# Designing a nanobody against a PEGA domain-containing protein

This site on a PEGA domain-containing protein poses a mixed chemical problem. Aromatic and aliphatic side chains lie near a stretch rich in alanine, proline and arginine, so a binder has to cover nonpolar surface while accommodating charges and exposed backbone.

Target sequence: MWMSADAYVNQAPSAGAPARRAEPVTPSDTVDLTTYAKALYLGSGGDLTVIPASGGSAVTLKAHAPGYAPIQVRRVLATGTTATFIVALSD

Starting nanobody (VHH): EVQLVESGGGLVQPGRSLTLSCAASGSISSIDFLGWYRQAPGKQRELVAAIVNGEPNYADSVKGRFTISRDNAKNSIYLQMNSLRPEDTALYYCARVDLRHMKPPYWGQGTQVTVSS

Computed backbone of the complex, before any changes:
């Protein structure tokens, strides 16, 4: 039996699970979100530069379409972000 | 199914004002994202104004000229458009997004705004 596949399928929380909060984001190069996001919504698309919730270096998602970005993040950077109307979804 | 019906569009001269209205068939009081999109011919649909968790936000191109508001008792959303310019010519859509359940945007058929001399 494929052990990690079974655990992954049965235990993975989905980005589609209901959020309890939806908060507008002001991108910042120095300040983390008050509550880490389980996903973002982009009212208008563009580049999106974030620090993932796991930490580490910033990651840029180029030319992201408007809509949901199912990535858990701790910060949305002003530098490298051209998407607008960004909303952080959290529990 | 929630329906959204936009109204108030028309032909206006540059520098004039219009108020767009959007009537929802159901309650909007619990909806965290209410917005107005527009789409000009040959262009992609763009969000011009939104109320996110009760806070209005605007695209830079309309900031200071447009005001979004809502009336929960009437299940209605409004867009006051002042100092209209020819580049504001577009089909305007009212939209709602159930962000907490990560649903896609829902919007109506639109109302045409044409700004021309």
């Amino acid at each position: 039996m494929w052990m990690s596949a079974d655990a992954y399928v049965n235990q993975a929380p989905s980005a589609g699970a209901p959020a309890r909060r939806a908060e507008p984001v002001t991108p910042s190069d120095t300040v983390d979100l008050t509550t880490y996001a389980k996903a973002l919504y982009l009212g208008s698309g563009g580049d999106l530069t974030v620090i993932p919730a796991s930490g580490g270096s910033a990651v840029t998602l180029k030319a992201h379409a408007p809509g949901y970005a199912p990535i858990q993040v701790r910060r949305v950077l002003a530098t490298g972000t051209t998407a607008t109307f960004i909303v952080a979804l959290s529990d | 199914e929630v329906q959204l019906v936009e109204s108030g569009g028309g032909l206006v001269q540059p520098g004039r004002s219009l108020t767009l209205s959007c009537a929802a068939s159901g309650s909007i009081s619990s909806i965290d994202f209410l917005g107005w999109y527009r789409q000009a011919p040959g262009k992609q649909r763009e969000l011009v104004a939104a109320i996110v968790n009760g806070e209005p936000n605007y695209a830079d191109s309309v900031k200071g000229r447009f005001t979004i508001s809502r009336d929960n008792a009437k299940n209605s959303i409004y867009l006051q458009m002042n100092s209209l310019r020819p580049e504001d010519t577009a089909l305007y859509y009212c939209a709602r997004v159930d962000l907490r359940h990560m649903k896609p945007p829902y919007w109506g058929q639109g109302t045409q705004v044409t700004v021309s001399s």

All structures and binding effects here are computed, and confirming them would take experiments. Residues are numbered sequentially along each chain, not by an antibody scheme. Substitutions are always in the binder, and target residues are labelled as such. Each variant is made from and compared with the current lead, initially the starting nanobody.

## Y58R/H101Y

Y58 in CDR2 grazes target F85, and H101 in CDR3 rests on target P18. The modelled interaction gets weaker with this pair, which is dropped. No reliable pose emerges, so contacts cannot show which substitution is responsible.

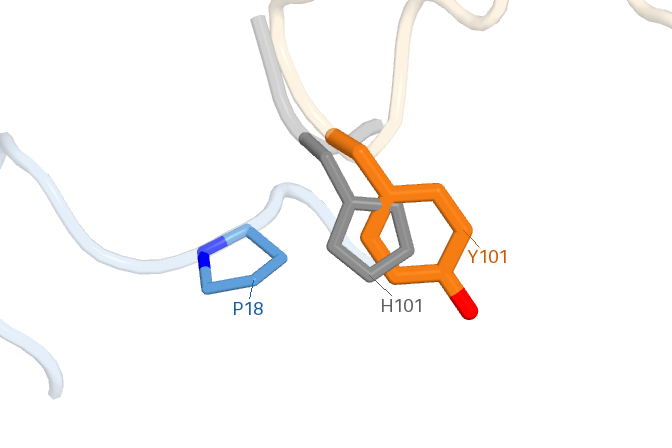
H101Y beside target P18, with the old side chain gray, the new one orange and target residues blue. Here and below, any dashes link polar atoms that lie close in one sampled model; the discussion ignores those that don't recur across predictions.

## Y58F

This substitution removes only the hydroxyl of Y58, at the edge of target F85. The predicted effect is neutral, and the current lead stays. Phenylalanine makes the same glancing contact, suggesting that the hydroxyl contributes little.

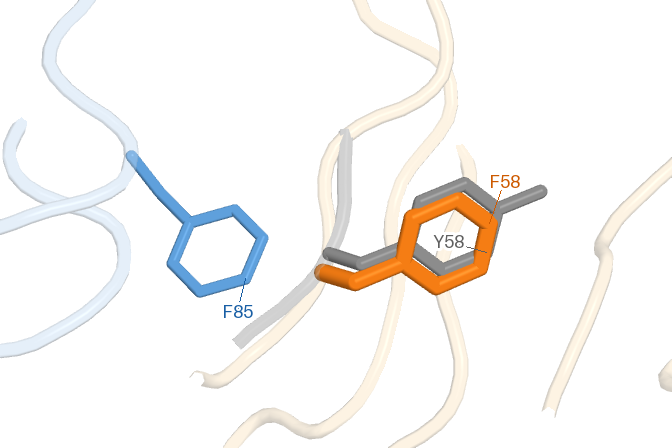
Y58F beside target F85.

## D32S/M102F/K103Y

D32 in CDR1 touches target A22. In CDR3, M102 lies against target Y68 and L89, and the K103 backbone hydrogen-bonds to that same tyrosine. A large predicted loss rules the variant out. The model cannot place it with confidence, leaving the cause unresolved.

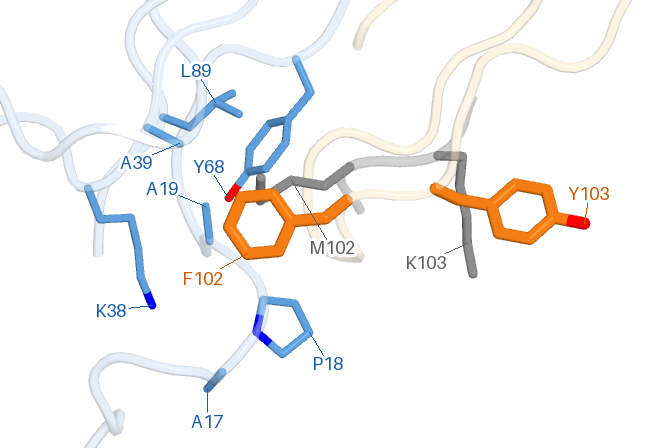
M102F and K103Y near target P18, K38, Y68 and L89.

## K103V/P105M

K103 bonds through its backbone to target Y68, while P105, also in CDR3, skims target Y41. By the score the variant ties with the current lead, and it is not kept. V103 has no stable contact, M105 stays marginal, and binder F33 gains target G43 and F85. Gains and losses across the interface may cancel.

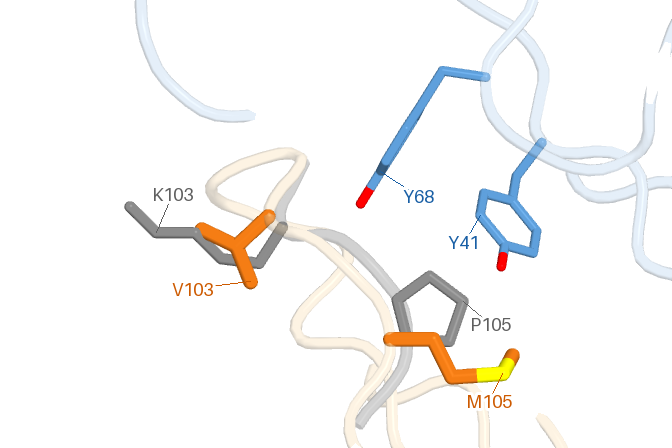
K103V and P105M with target Y41 and Y68.

## Y58I/R100A/H101I

Y58 brushes target F85, and H101 touches target P18. R100 in CDR3 lies along target A19 and R20, with a backbone-to-backbone hydrogen bond to the alanine. By the model, this variant is far less likely to bind and is discarded. It has no dependable pose, and lost CDR3 packing is only one possible cause.

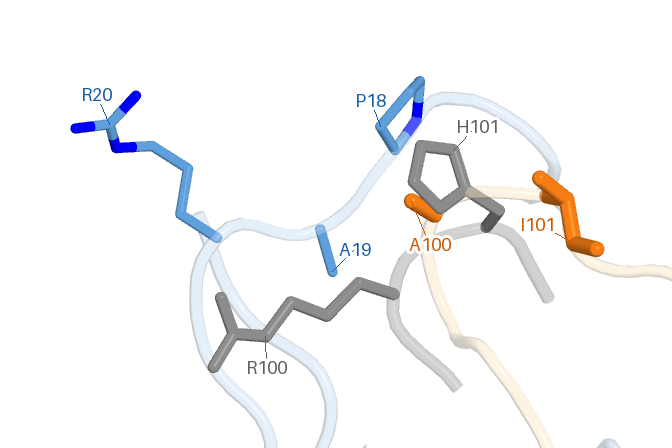
R100A and H101I, laid onto the earlier design's pose, with target P18, A19 and R20.

## R100L

Here only R100, which contacts target A19 and R20, is replaced. The modelled interaction gets stronger, and the variant becomes the current lead. L100 keeps those contacts, backbone bond included, and adds target R21. In CDR2, E55 gains target P24, though N53 loses its hydrogen bonds to target A22 and E23. An uncharged side chain plausibly sits more comfortably beside the target's arginines.

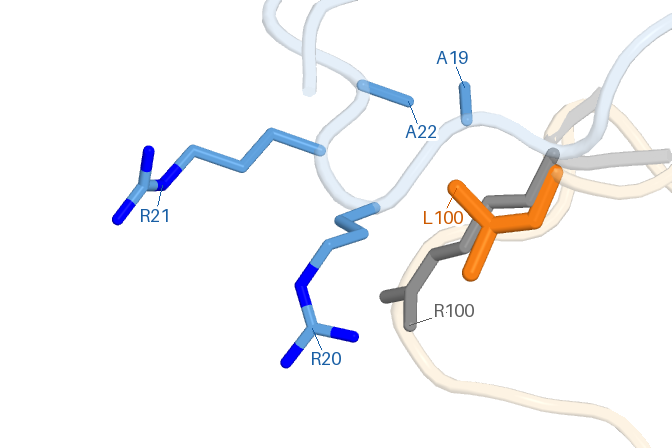
R100L along target A19, R20, R21 and A22.

## F33M/E55L

F33 in CDR1 spans target Y41, G43, F85 and V87, and E55 meets target P24. Predicted binding is essentially unchanged, so neither substitution is adopted. M33 retains only target Y41 and F85, while L55 stays on the proline. A nonpolar residue at 55 might offset the reduced coverage at 33.

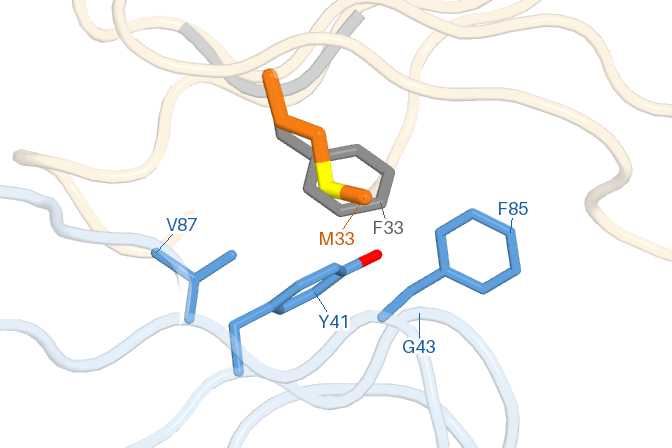
F33M among target Y41, G43, F85 and V87.

## N57Y/D98V/L100M

N57 in CDR2 sits against target F85, D98 in CDR3 scarcely reaches target Y68, and L100 covers target A19 through R21. The predicted effect is negative, and the current lead stands. Y57 and V98 keep similar contacts, but M100 holds only the backbone bond. Its lost packing may contribute, although the other substitutions could also matter.

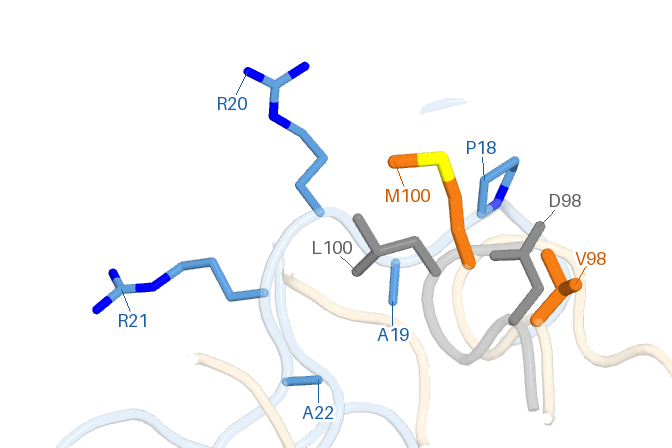
L100M and D98V with target P18 through A22.

## N57I/L100F

N57 contacts target F85, and L100 runs beside target A19 through R21. This pair is far inferior by the score and is set aside. With no trustworthy pose, contacts cannot tell whether the branched isoleucine, the bulky ring or both are at fault.

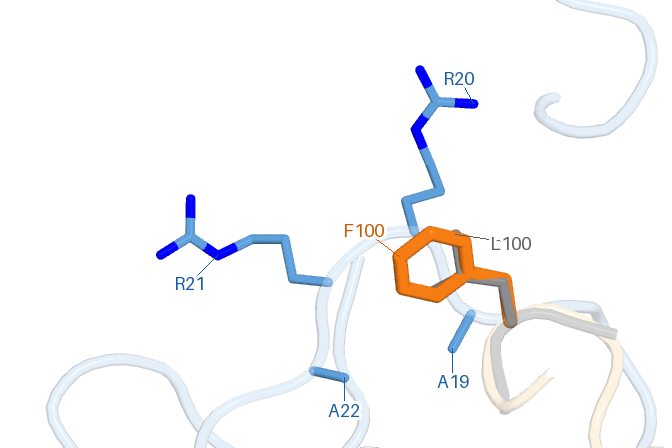
L100F beside target A19 through A22.

## N57Q/V97T/M102F

In the current lead, N57 touches target F85, V97 in CDR3 touches target Y41, and M102 touches target Y68. The result is a predicted gain, and all three substitutions carry forward. Q57 and T97 keep their partners, while F102 reaches target P18, A39, Y68 and L89. The ring's broader coverage is a plausible reason, but its effect is not isolated.

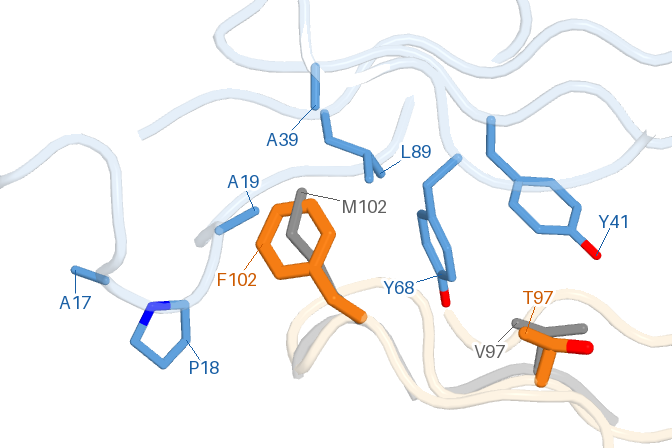
M102F and V97T with target P18, A39, Y41, Y68 and L89.

## L100R/K103R

L100 lies along target A19 through R21, and the K103 backbone bonds to target Y68. With arginine at both positions, the modelled interaction gets weaker, so the pair is dropped. Both new residues keep the same contacts. Positive charge returning beside target R20 and R21 may be the cost, consistent with the earlier R100L result.

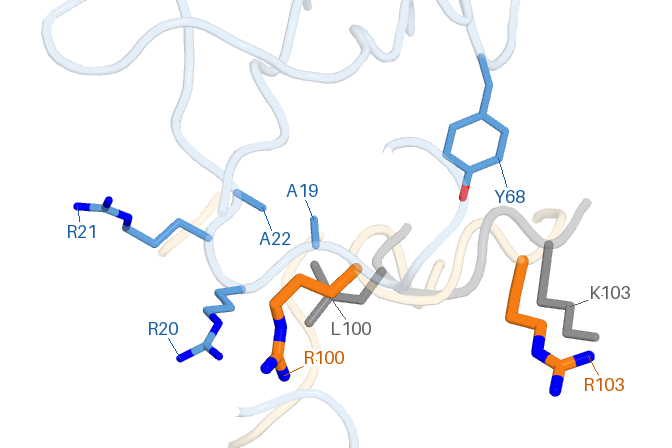
L100R and K103R with target A19, R20, R21 and Y68.

## A50V/E55S/L100Y

A50 in CDR2 abuts target F85, E55 meets target P24, and L100 covers target A19 through R21. The model rates this variant less likely to bind, and it goes no further. V50 still touches target F85, but binder F33 and A59 lose that contact. S55 hardly reaches its proline, and Y100 shifts toward target P18, which binder H101 leaves. The larger side chains may be displacing their neighbors.

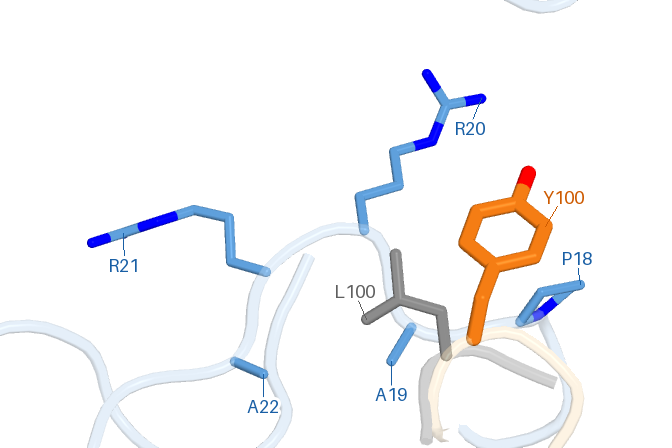
L100Y along target P18 through A22.

## I31L/L100R

I31 in CDR1 only grazes target R20 and A22, while L100 lies against target A19 through R21. The predicted effect is positive, making this the current lead. L31 now settles against target R20, R21 and A22, and R100 keeps just the backbone bond. Since arginine at 100 fares worse than leucine when compared alone, the likeliest reading is that L31 takes over the packing on this stretch, though it is not tested separately.

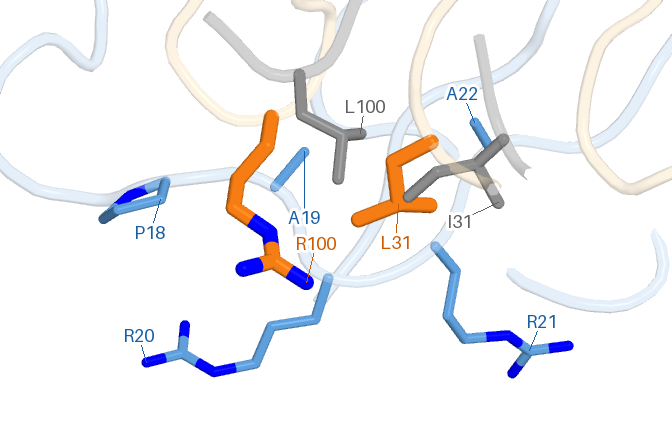
L100R and I31L with target P18 through A22.

## Q57S/F102M

Q57 now touches target P24 and F85, and F102 contacts target A19, K38, A39, Y68 and L89. There is no clear predicted gain or loss, and the current lead is retained. S57 keeps only target F85, and M102 only target Y68. The shrunken contacts do not explain the tie, which cautions against crediting F102 alone for the earlier gain.

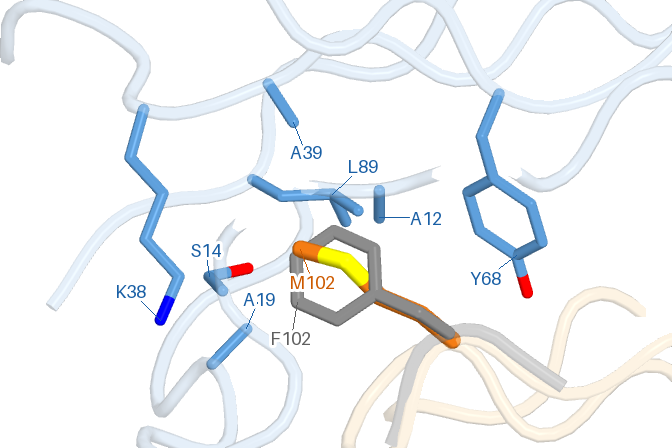
F102M with target A19, K38, A39, Y68 and L89.

## Q57E

Q57, against target P24 and F85, becomes an acid of similar shape. The modelled interaction holds steady, so glutamine stays. E57 remains on target F85 and hydrogen-bonds to its backbone but gives up the proline, possibly an even trade.

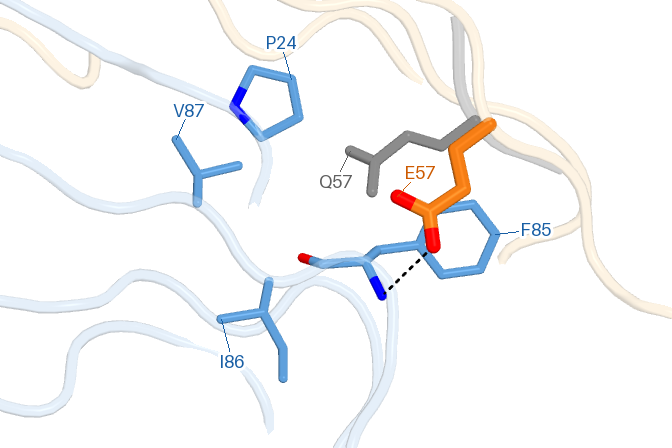
Q57E with target P24, F85, I86 and V87.

## I28L/E55V

I28 in CDR1 has no persistent target contact, and E55 rests on target P24. The variant is superior by the score and becomes the current lead. L28 likewise makes no steady contact, and V55 stays on the proline. Valine may suit that nonpolar ring better than a carboxylate does, but an indirect effect of L28 cannot be excluded.

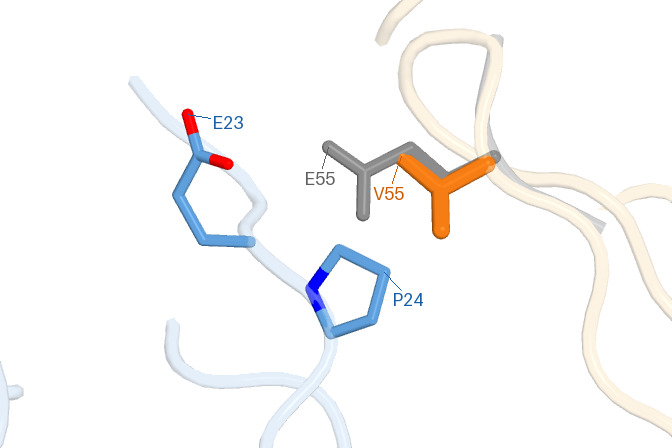
E55V beside target E23 and P24.

## T97D/P104R

T97 lies against target Y41, while P104 in CDR3 has no stable partner. The predicted loss is large, and the pair is rejected. No credible pose is available to explain it. A charge against the aromatic ring could be costly, as could removing a proline that may shape the loop.

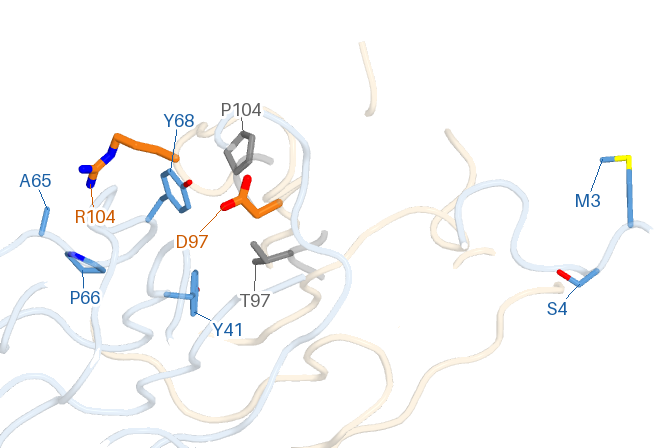
P104R and T97D with target Y41, P66 and Y68.

## The resulting design

The best design overall is the I28L/E55V variant: EVQLVESGGGLVQPGRSLTLSCAASGSLSSLDFLGWYRQAPGKQRELVAAIVNGVPQYADSVKGRFTISRDNAKNSIYLQMNSLRPEDTALYYCARTDLRHFKPPYWGQGTQVTVSS

It carries I28L/I31L/E55V/N57Q/V97T/M102F relative to the start, with position 100 back at arginine. Its modelled interaction is far stronger than the starting nanobody's, and its interface is predicted with confidence.

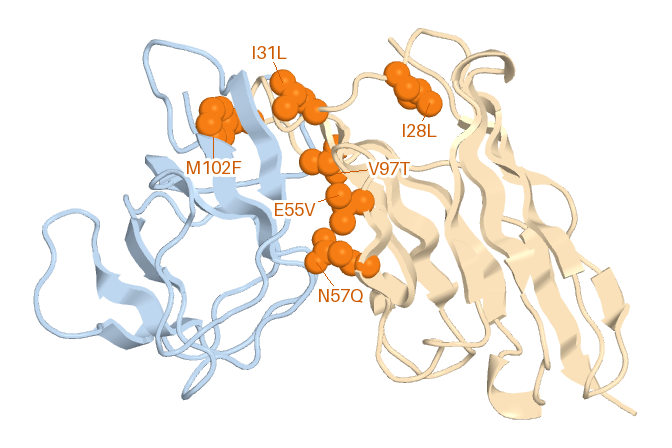
The final complex, with the target pale blue, the binder pale orange and side chains that differ from the start as orange spheres.

## What this target wants from a binder

The predictions favor largely nonpolar coverage of the target's aromatic residues. Binder F33, L47, A50, Q57 and A59 surround target F85, while binder F33, T97 and L99 cover target Y41, and binder L99 and F102 meet target Y68 and L89. The best designs have a small uncharged residue at 97, glutamine at 57 and phenylalanine at 102, although glutamate at 57, or serine there together with methionine at 102, does about as well.

Along target R20 through P24, the model prefers aliphatic partners: leucine at 31 or 100 beside the arginines, and probably valine at 55 on the proline. Hydrogen bonds complete the interface, from binder N53 to target A22 and E23, and from the binder backbone at 100 and 103 to target A19 and Y68.

The predictions disfavor variants with an aromatic residue or methionine at 100, new charges at 97 and 104, or joint replacement of Y58 and H101, as well as D32S/M102F/K103Y. Each of these warnings comes from combined substitutions, so none can be pinned on a single residue.